Target, DNA utilization protein GntX from Candidatus Ornithobacterium hominis (possibly one domain of it): MQRLLDIIIPSRCLHCSRILPTHQHLCISCLHQLPYTHWEFHRPNQIHENFSSLKNFLGGNALLFYTHGNATYKLLHANKYYNQPQVGKFLAQLSFYKLHEIDFEAVIPIPSHSNTLKSRGYNQTHLIAESIANEFNVPVYKSCLKRIKQSSSQTKKNRKQRLSVSAENFICQQKISEKKVLFIDDVITTGGTLKACIQSFLEKNDTSFYIFCLAQAN

Starting binder, a nanobody (VHH): QVQLVESGGGLAQAGGSLRLSCAASGRTYSVQEYAWFRQPPGKEREFVAAGIFLLGYTYYADSVKGRFTISRDNAKNTVYLQMNSLKPEDTAVYYCAAQPFGSRIKPENIQYWGQGTQVTVSS

Predicted complex (target, then binder):
Amino acid sequence: MQRLLDIIIPSRCLHCSRILPTHQHLCISCLHQLPYTHWEFHRPNQIHENFSSLKNFLGGNALLFYTHGNATYKLLHANKYYNQPQVGKFLAQLSFYKLHEIDFEAVIPIPSHSNTLKSRGYNQTHLIAESIANEFNVPVYKSCLKRIKQSSSQTKKNRKQRLSVSAENFICQQKISEKKVLFIDDVITTGGTLKACIQSFLEKNDTSFYIFCLAQAN
Amino acid sequence: QVQLVESGGGLAQAGGSLRLSCAASGRTYSVQEYAWFRQPPGKEREFVAAGIFLLGYTYYADSVKGRFTISRDNAKNTVYLQMNSLKPEDTAVYYCAAQPFGSRIKPENIQYWGQGTQVTVSS
Repeated sequence: MQRLLDIIIPSRCLHCSRILPTHQHLCISCLHQLPYTHWEFHRPNQIHENFSSLKNFLGGNALLFYTHGNATYKLLHANKYYNQPQVGKFLAQLSFYKLHEIDFEAVIPIPSHSNTLKSRGYNQTHLIAESIANEFNVPVYKSCLKRIKQSSSQTKKNRKQRLSVSAENFICQQKISEKKVLFIDDVITTGGTLKACIQSFLEKNDTSFYIFCLAQAN
Repeated sequence: QVQLVESGGGLAQAGGSLRLSCAASGRTYSVQEYAWFRQPPGKEREFVAAGIFLLGYTYYADSVKGRFTISRDNAKNTVYLQMNSLKPEDTAVYYCAAQPFGSRIKPENIQYWGQGTQVTVSS
């Protein structure tokens, strides 16, 4: 009976469910089959198309393509629903080889996309940013950017405007001394929300920046 | 640019052991997966072993599983292949290989090759 209480629940591949060593999240076959973008920060890609108009943009990259039901969806979905903070570290480690292409002095995570994950006491974008900052020995600014939430009466008045691109409100609370930063987000589509967030930062800061996301959605 | 230099090849008796070394230099951060391939006489280059050491992954061809071990010394930036219980069929030129993360480990996907080291196993 007491031995049953000491049993370590084995890890399973987030894609195919085979049993793995405790610290692994994907088997090697599924790891190789992830839909990698193979993008480079300094070559044209979809992030460059969406952000090249911003002042001081230096380049962007993503690790994976994201579509509903694919391996990326399963990996990121399990992270959000099962409260597994170590998956954020794993995804950051997968990305280090791309990040070595660029020179940045600080990491800035974008505010969370989902209030549900905040209620669970962790934010995967913050965990990813912290893992990157630790590996590259740079600071992370977790409180630099904030979402502004409108009252219910003003939300009612602005309902039509909320359907437009760049309708979300953000505020930058900090002027930083670093000249090059890395913005981190988990999943990006066209980047309208991310662009609005970065524009609020640029109102206070004359800073060059890179963008890195775990996944590019279509 | 990444340069790979193998050493430790030579002649061994069947049942014996050898340890191959692969010293990596240059922009080694640009590669995440290291592998050993071999080319037996008159045959095509074939996979032996690979590792993604940052993430704790190692894997092997069925023909060498349980006999060969891939490892890395981070301080020396060197990858090893410990080859035990050698067989005449292990006779080949052994190549160190490296690639960025994200492709299946196959000769056509390898970005960097060493020059190779001969291993000969006699009966």

Residues are numbered sequentially along each chain, so the nanobody numbers follow no antibody scheme. The structures and the binding outcomes below all come from computation; nothing here has been measured.

The site on the target combines a greasy surface with polar edges. Helices supply Ile28, Leu31, His32, Phe90, Leu94, Phe96, Tyr97 and His100, while loops add Gln24, Leu26, Tyr36 and His38. In the starting model, the binder's CDR2 covers one side: Leu55 lies against Phe90, Gln93 and Leu94, Tyr57 against Gln24, Leu26, Ile28 and Leu31, and Tyr59 against Ile28 and His32. From CDR1, Glu33 hydrogen-bonds to His32, and Tyr29 and Gln32 touch His100 and Tyr97. Phe101 of CDR3 sits among Leu31, Tyr36, Leu94 and Tyr97.

Each step changes the parent sequence, meaning the best design so far. The first parent is the starting binder.

### Step 1: valine in place of Tyr59

The predicted effect of this CDR2 mutation is negative, so the parent sequence stays as it is. Tyr59 packs against the target's Ile28 and His32; Val59 keeps only a marginal contact with Ile28. Ile52 of the binder moves onto Ile28, but this does not make up the difference. The likely reason is size: valine is too small to replace the aromatic ring.

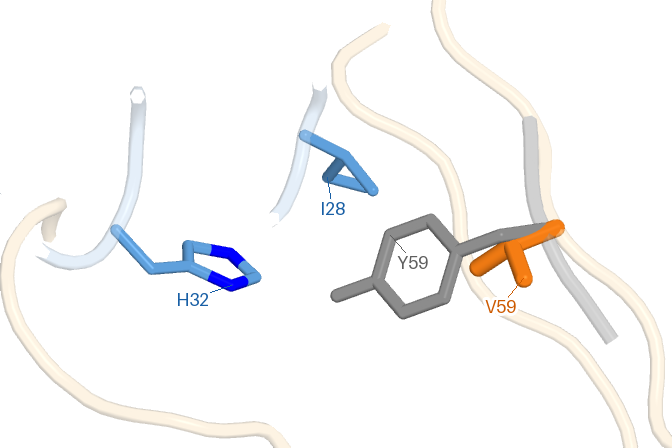
Valine in place of Tyr59, with the old side chain in gray, the new one in orange, and the target's Ile28 and His32 in blue. Only one of the repeated predictions is pictured each time, with dashes for its possible hydrogen bonds; only those that persist from model to model count as bonds in the text.

### Step 2: histidine in place of Tyr29, leucine in place of Tyr59

This pair ranks worse in the calculation and is dropped. In CDR1, His29 still packs on the target's His100, as Tyr29 does. In CDR2, Leu59 holds on to Ile28 but loses His32. Step 1 makes the loss of the ring at position 59 a reasonable suspect, though the share of His29 is not isolated.

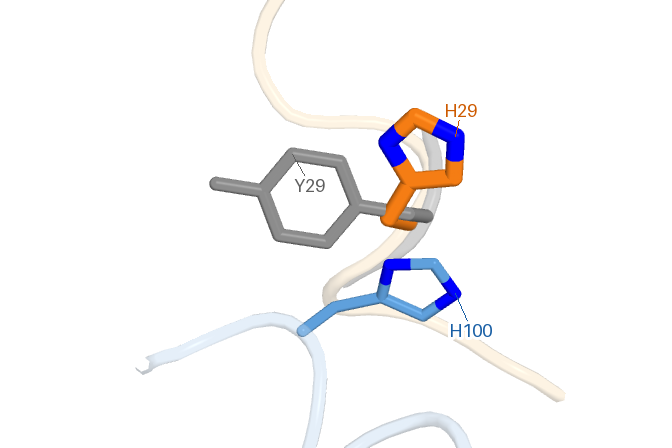
Histidine in place of Tyr29, drawn with the target's His100.

### Step 3: isoleucine in place of Tyr29, serine in place of Arg104

Predicted affinity neither rises nor falls appreciably, and the parent sequence is kept. Ile29 packs on the target's His100 much as Tyr29 does, and position 104, in CDR3, has only a slight contact with His32 before and after. Tyr59 loses its packing on His32, yet the pair shows no net cost. Perhaps neither mutated position contributes much, although two opposing effects could also cancel.

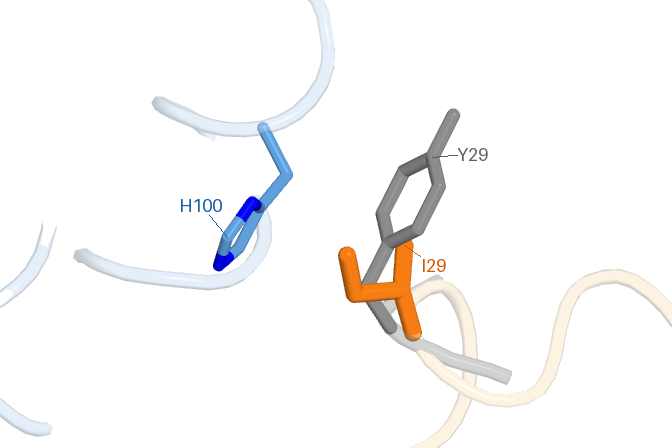
Isoleucine in place of Tyr29, drawn with the target's His100.

### Step 4: tyrosine in place of Glu33, threonine in place of Tyr59

The calculation strongly disfavors this combination, which is not carried forward. Tyr33 keeps a hydrogen bond to the target's His32 and even packs on it, but it lacks glutamate's negative charge. Thr59 has no lasting contact with the target, and the backbone hydrogen bond from Gly56 to Gln24 disappears. The small, nonaromatic Thr59 probably hurts, as valine does there, but the damage cannot be divided between the two mutations.

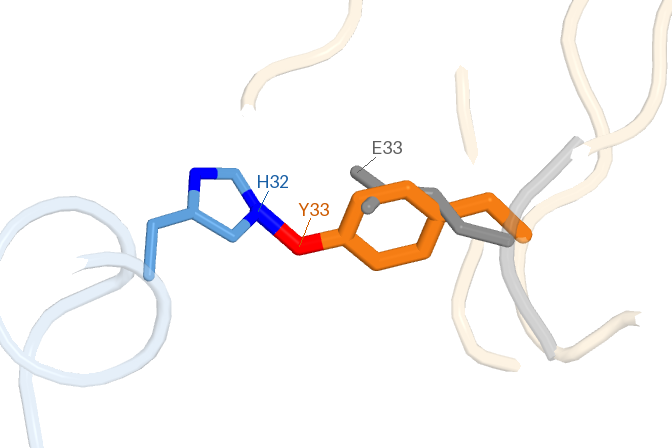
Tyrosine in place of Glu33, drawn with the target's His32.

### Step 5: aspartate in place of Gly102

Here predicted affinity rises, and Asp102 joins the parent sequence. Gly102, in CDR3, has no side chain to offer and only grazes His32, Tyr36 and His38 of the target. Asp102 packs on Tyr36 and His38 and hydrogen-bonds to His38. A plausible reason is charge: an acidic side chain suits a histidine, which can carry a positive charge.

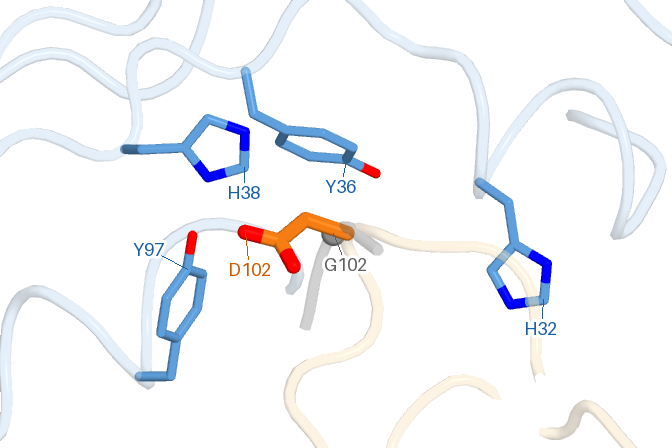
Aspartate in place of Gly102, drawn with the target's His32, Tyr36, His38 and Tyr97.

### Step 6: glycine in place of Tyr29, asparagine in place of Pro100

Together these mutations rank better than the parent sequence, and both are carried forward. Gly29 gives up the packing on the target's His100, leaving faint contacts there and at Tyr97. In CDR3, Pro100 has no lasting contact in the current parent, whereas Asn100 packs on Tyr97, and Asp102 now reaches Tyr97 too. The gains around Tyr97 may outweigh the loss at His100, but the pair has to be judged as a pair.

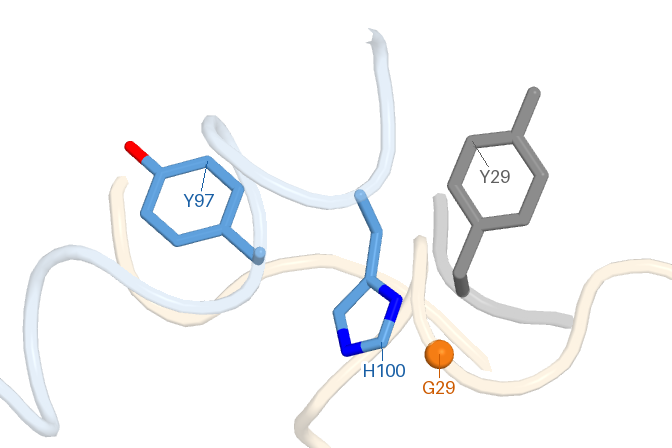
Glycine in place of Tyr29, drawn with the target's Tyr97 and His100.

### Step 7: proline in place of Arg104

No real change is predicted, so Arg104 remains. It only grazes the target's His32, and Pro104 has no lasting contact at all. A side chain this lightly engaged probably contributes little to binding, whatever its charge.

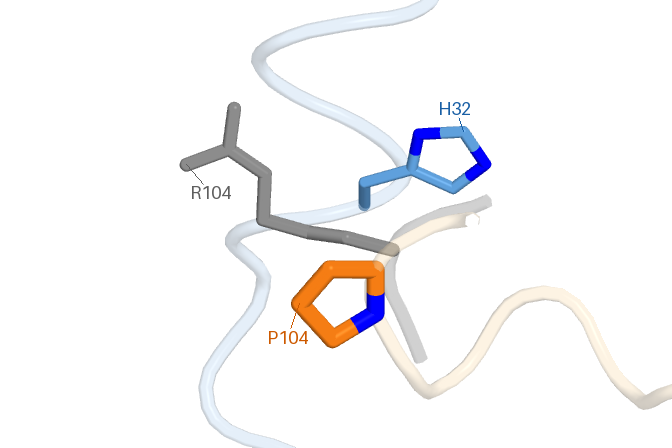
Proline in place of Arg104, drawn with the target's His32.

### Step 8: methionine in place of Gln32

The calculation rates this CDR1 mutation level with the parent sequence, which is retained. Both Gln32 and Met32 pack on the target's Tyr97. The two side chains are similar in length, which may be why swapping a polar one for a greasy one makes so little difference.

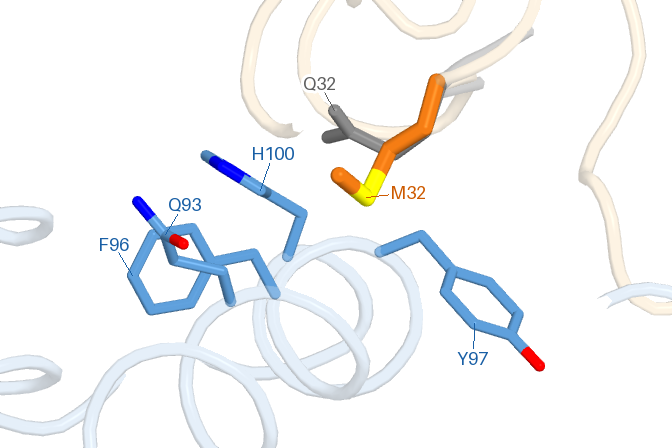
Methionine in place of Gln32, drawn with the target's Gln93, Phe96, Tyr97 and His100.

### Step 9: aspartate in place of Glu33

Predicted affinity falls sharply, and Glu33 stays. Aspartate keeps the negative charge but is one carbon shorter. In the model it loses the hydrogen bond to the target's His32 and makes no other lasting contact. Reach therefore seems to matter here as well as charge.

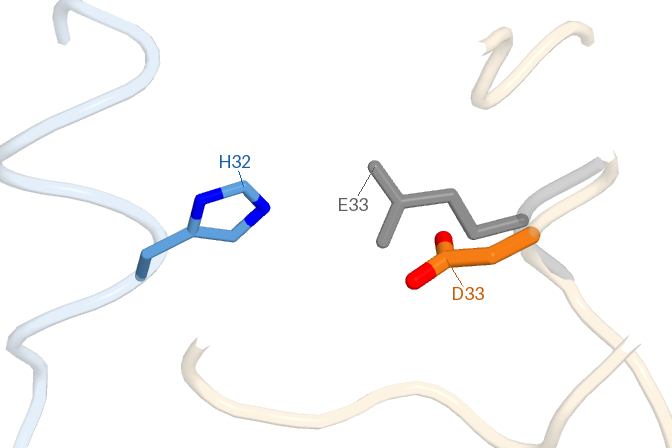
Aspartate in place of Glu33, drawn with the target's His32.

### Step 10: isoleucine in place of Glu33, alanine in place of Ser103

The predicted effect is strongly negative, and the parent sequence stands. Ile33 can only brush the target's His32, where Glu33 makes a hydrogen bond. In CDR3, Ala103 and the neighboring Phe101 both gain backbone hydrogen bonds to His32, but packing is lost from Tyr57 on Leu31, Tyr59 on His32 and Asp102 on Tyr97. With step 9 in mind, losing the acid at position 33 is the likelier cause; alanine at 103 is not tested alone.

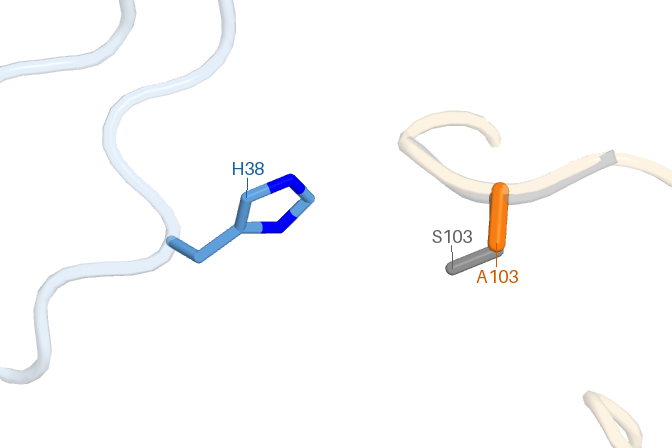
Alanine in place of Ser103, drawn with the target's His38.

### Step 11: asparagine in place of Ser30

This CDR1 mutation scarcely moves the prediction and is not adopted. Ser30 lightly touches the target's Tyr97 and His100, while the larger Asn30 packs on His100. The extra contact brings no predicted gain, perhaps because it lies at a spot that adds little to binding.

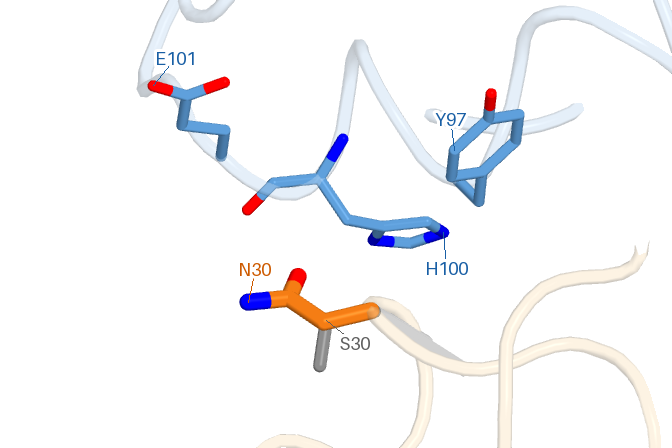
Asparagine in place of Ser30, drawn with the target's Tyr97, His100 and Glu101.

### Step 12: arginine in place of Tyr57, tyrosine in place of Asp102

The pair ranks far worse and is rejected. Arg57 keeps a hydrogen bond to the backbone of the target's Leu26 but no longer packs on Leu26 or Leu31. Tyr102 packs on Leu31, Tyr36, Leu94 and Tyr97, yet the hydrogen bonds from Asp102 to His38 and Tyr97 are gone, and Phe101 loses Tyr36 and Leu94. A charged, nonaromatic side chain looks ill-suited to the greasy surface under position 57, but this step cannot separate that from the loss of Asp102.

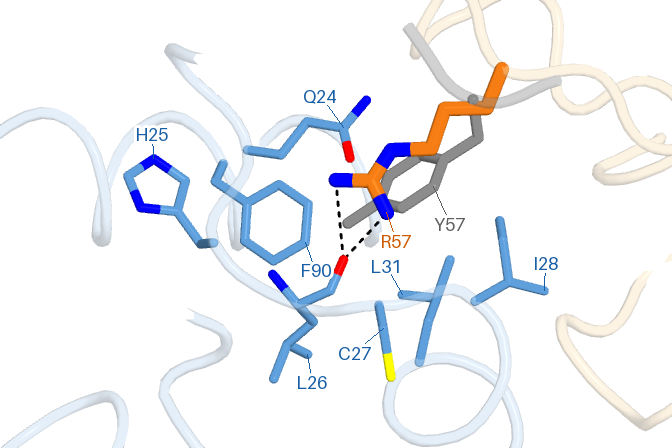
Arginine in place of Tyr57, drawn with the target's Gln24, His25, Leu26, Cys27, Ile28, Leu31 and Phe90.

### Step 13: tryptophan in place of Tyr57, valine in place of Ser103

Both mutations are set aside, since the calculation disfavors them together. Trp57 retains the packing on the target's Gln24, Leu26, Ile28 and Leu31 and adds Phe90, but the hydrogen bond to the backbone of Leu26 is lost. So is the one from the Gly56 backbone to Gln24. Tryptophan is aromatic but has no hydroxyl, which may be the weakness, while Val103 changes little in its own contacts.

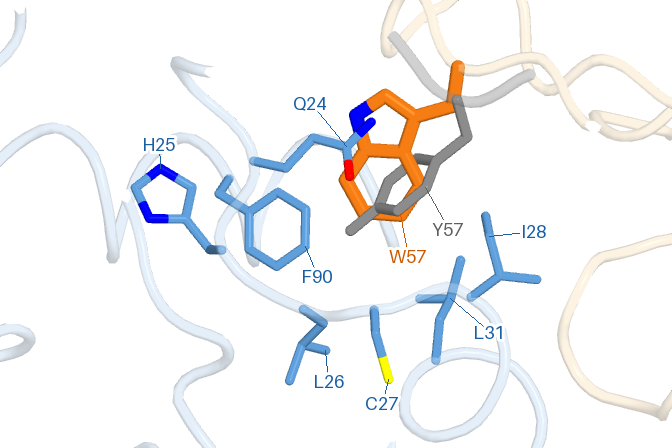
Tryptophan in place of Tyr57, drawn with the target's Gln24, His25, Leu26, Cys27, Ile28, Leu31 and Phe90.

### Step 14: tyrosine in place of Gln32, alanine in place of Leu55

A large drop in predicted affinity follows, and the parent sequence is unchanged. Tyr32 packs on the target's Phe96 as well as Tyr97, so position 32 gains contact. Leu55, in CDR2, packs on Phe90 and Gln93, and Ala55 reaches neither. The lost greasy bulk at 55 is the more likely cause, though neither mutation is tried alone.

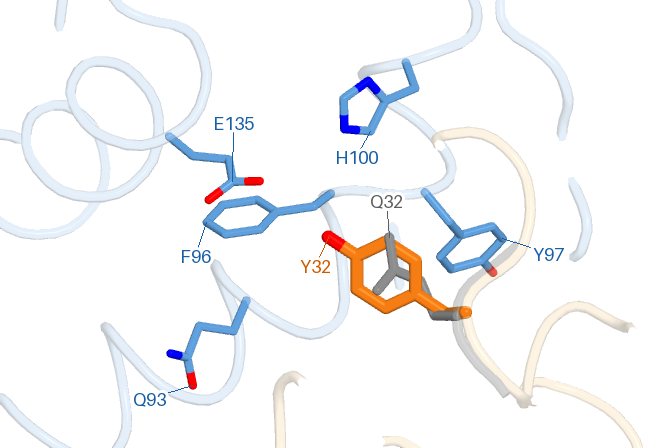
Tyrosine in place of Gln32, drawn with the target's Gln93, Phe96, Tyr97, His100 and Glu135.

### Step 15: glutamate in place of Gln32, leucine in place of Phe101

Taken together, these rank worse, and neither is kept. Glu32 packs on the target's Tyr97 and adds a hydrogen bond to its backbone. Leu101 still packs on Leu94 and Tyr97 but loses Tyr36. That lost contact may contribute, as may the new negative charge at 32; the contacts do not settle which matters.

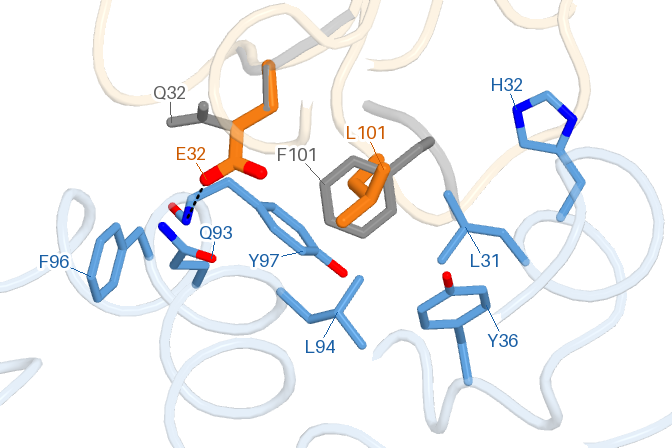
Glutamate in place of Gln32 and leucine in place of Phe101, drawn with the target's Leu31, His32, Tyr36, Gln93, Leu94, Phe96 and Tyr97.

### Step 16: proline in place of Phe101, valine in place of Ile105

The calculation favors this CDR3 pair, and both mutations enter the parent sequence. Pro101 still packs on the target's Leu94 and Tyr97, and its backbone hydrogen-bonds to Tyr36, replacing the packing of Phe101. Val105 touches His32 lightly, where Ile105 has no lasting contact. Elsewhere, Gln32 gains a hydrogen bond to the backbone of Gln93, Leu55 packs on Leu94, and Tyr57 trades packing on Leu26 for Phe90. These added contacts may explain the gain, but they cannot be credited to one mutation.

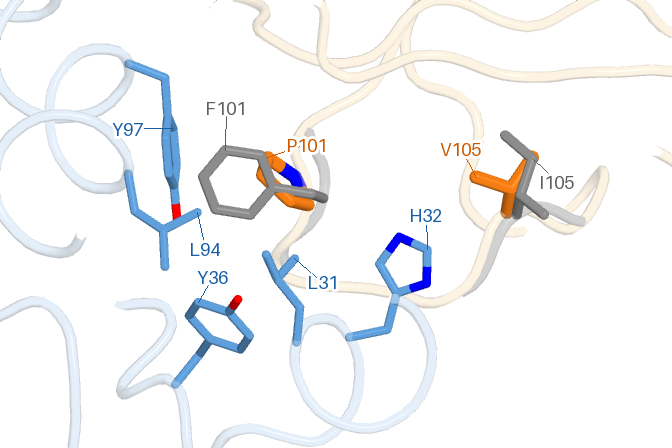
Proline in place of Phe101 and valine in place of Ile105, drawn with the target's Leu31, His32, Tyr36, Leu94 and Tyr97.

### Step 17: arginine in place of Tyr57

Alone, this mutation has a strongly negative predicted effect, and Tyr57 stays. In the parent sequence, Tyr57 packs on the target's Gln24, Ile28, Leu31 and Phe90 and hydrogen-bonds to the backbone of Leu26. With Arg57 the model no longer places the binder reliably, so there are no new contacts to compare. The result fits the idea that a charged, nonaromatic side chain is a poor match for this greasy patch.

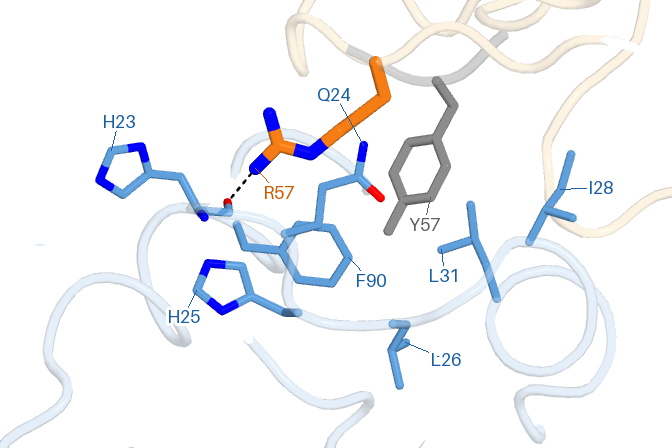
Arginine in place of Tyr57, drawn with the target's His23, Gln24, His25, Leu26, Ile28, Leu31 and Phe90.

### The final sequence

The best design overall is the parent sequence left after step 16, with Gly29, Asn100, Pro101, Asp102 and Val105. It ranks far better than the starting binder in the calculation: QVQLVESGGGLAQAGGSLRLSCAASGRTGSVQEYAWFRQPPGKEREFVAAGIFLLGYTYYADSVKGRFTISRDNAKNTVYLQMNSLKPEDTAVYYCAAQNPDSRVKPENIQYWGQGTQVTVSS

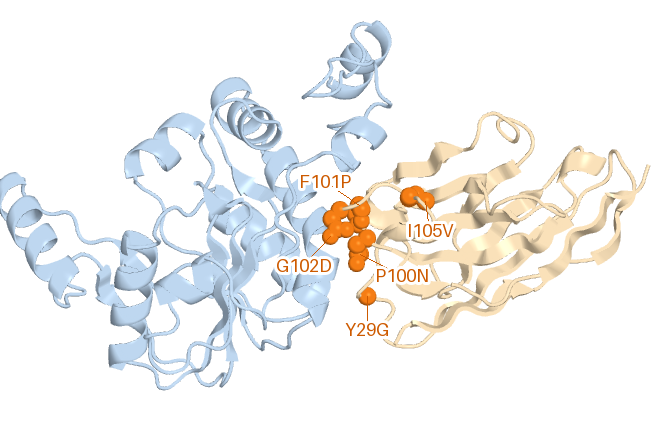
The whole final complex, with the target in pale blue, the binder in pale orange, and the side chains that differ from the start as orange spheres.

### What this target wants from a binder

The predictions favor an aromatic anchor with a hydroxyl at position 57, set over Gln24, Ile28, Leu31 and Phe90. Arginine fails there even alone, and tryptophan does poorly in a pair. Position 59 also calls for tyrosine: valine alone is worse, and leucine and threonine appear only in losing pairs. Leucine at 55 is probably valuable for the greasy surface around Phe90, although alanine is tried only alongside another mutation.

Facing His32, position 33 favors glutamate, with both its charge and its length. Aspartate alone is too short, and the pairs containing tyrosine or isoleucine also rank far worse. Aspartate at 102 is the clearest single gain, meeting His38 and Tyr36.

Other positions look more forgiving. Methionine at 32, asparagine at 30 and proline at 104 make little difference. Tyrosine at 29 seems dispensable, since glycine there is part of a winning pair. Asparagine at 100 and proline at 101 with valine at 105 are also favored, but only in the combinations tested. What to avoid, on these predictions, is trimming the aromatic and greasy side chains of CDR2, placing a positive charge at 57, or shortening or removing the acid at 33.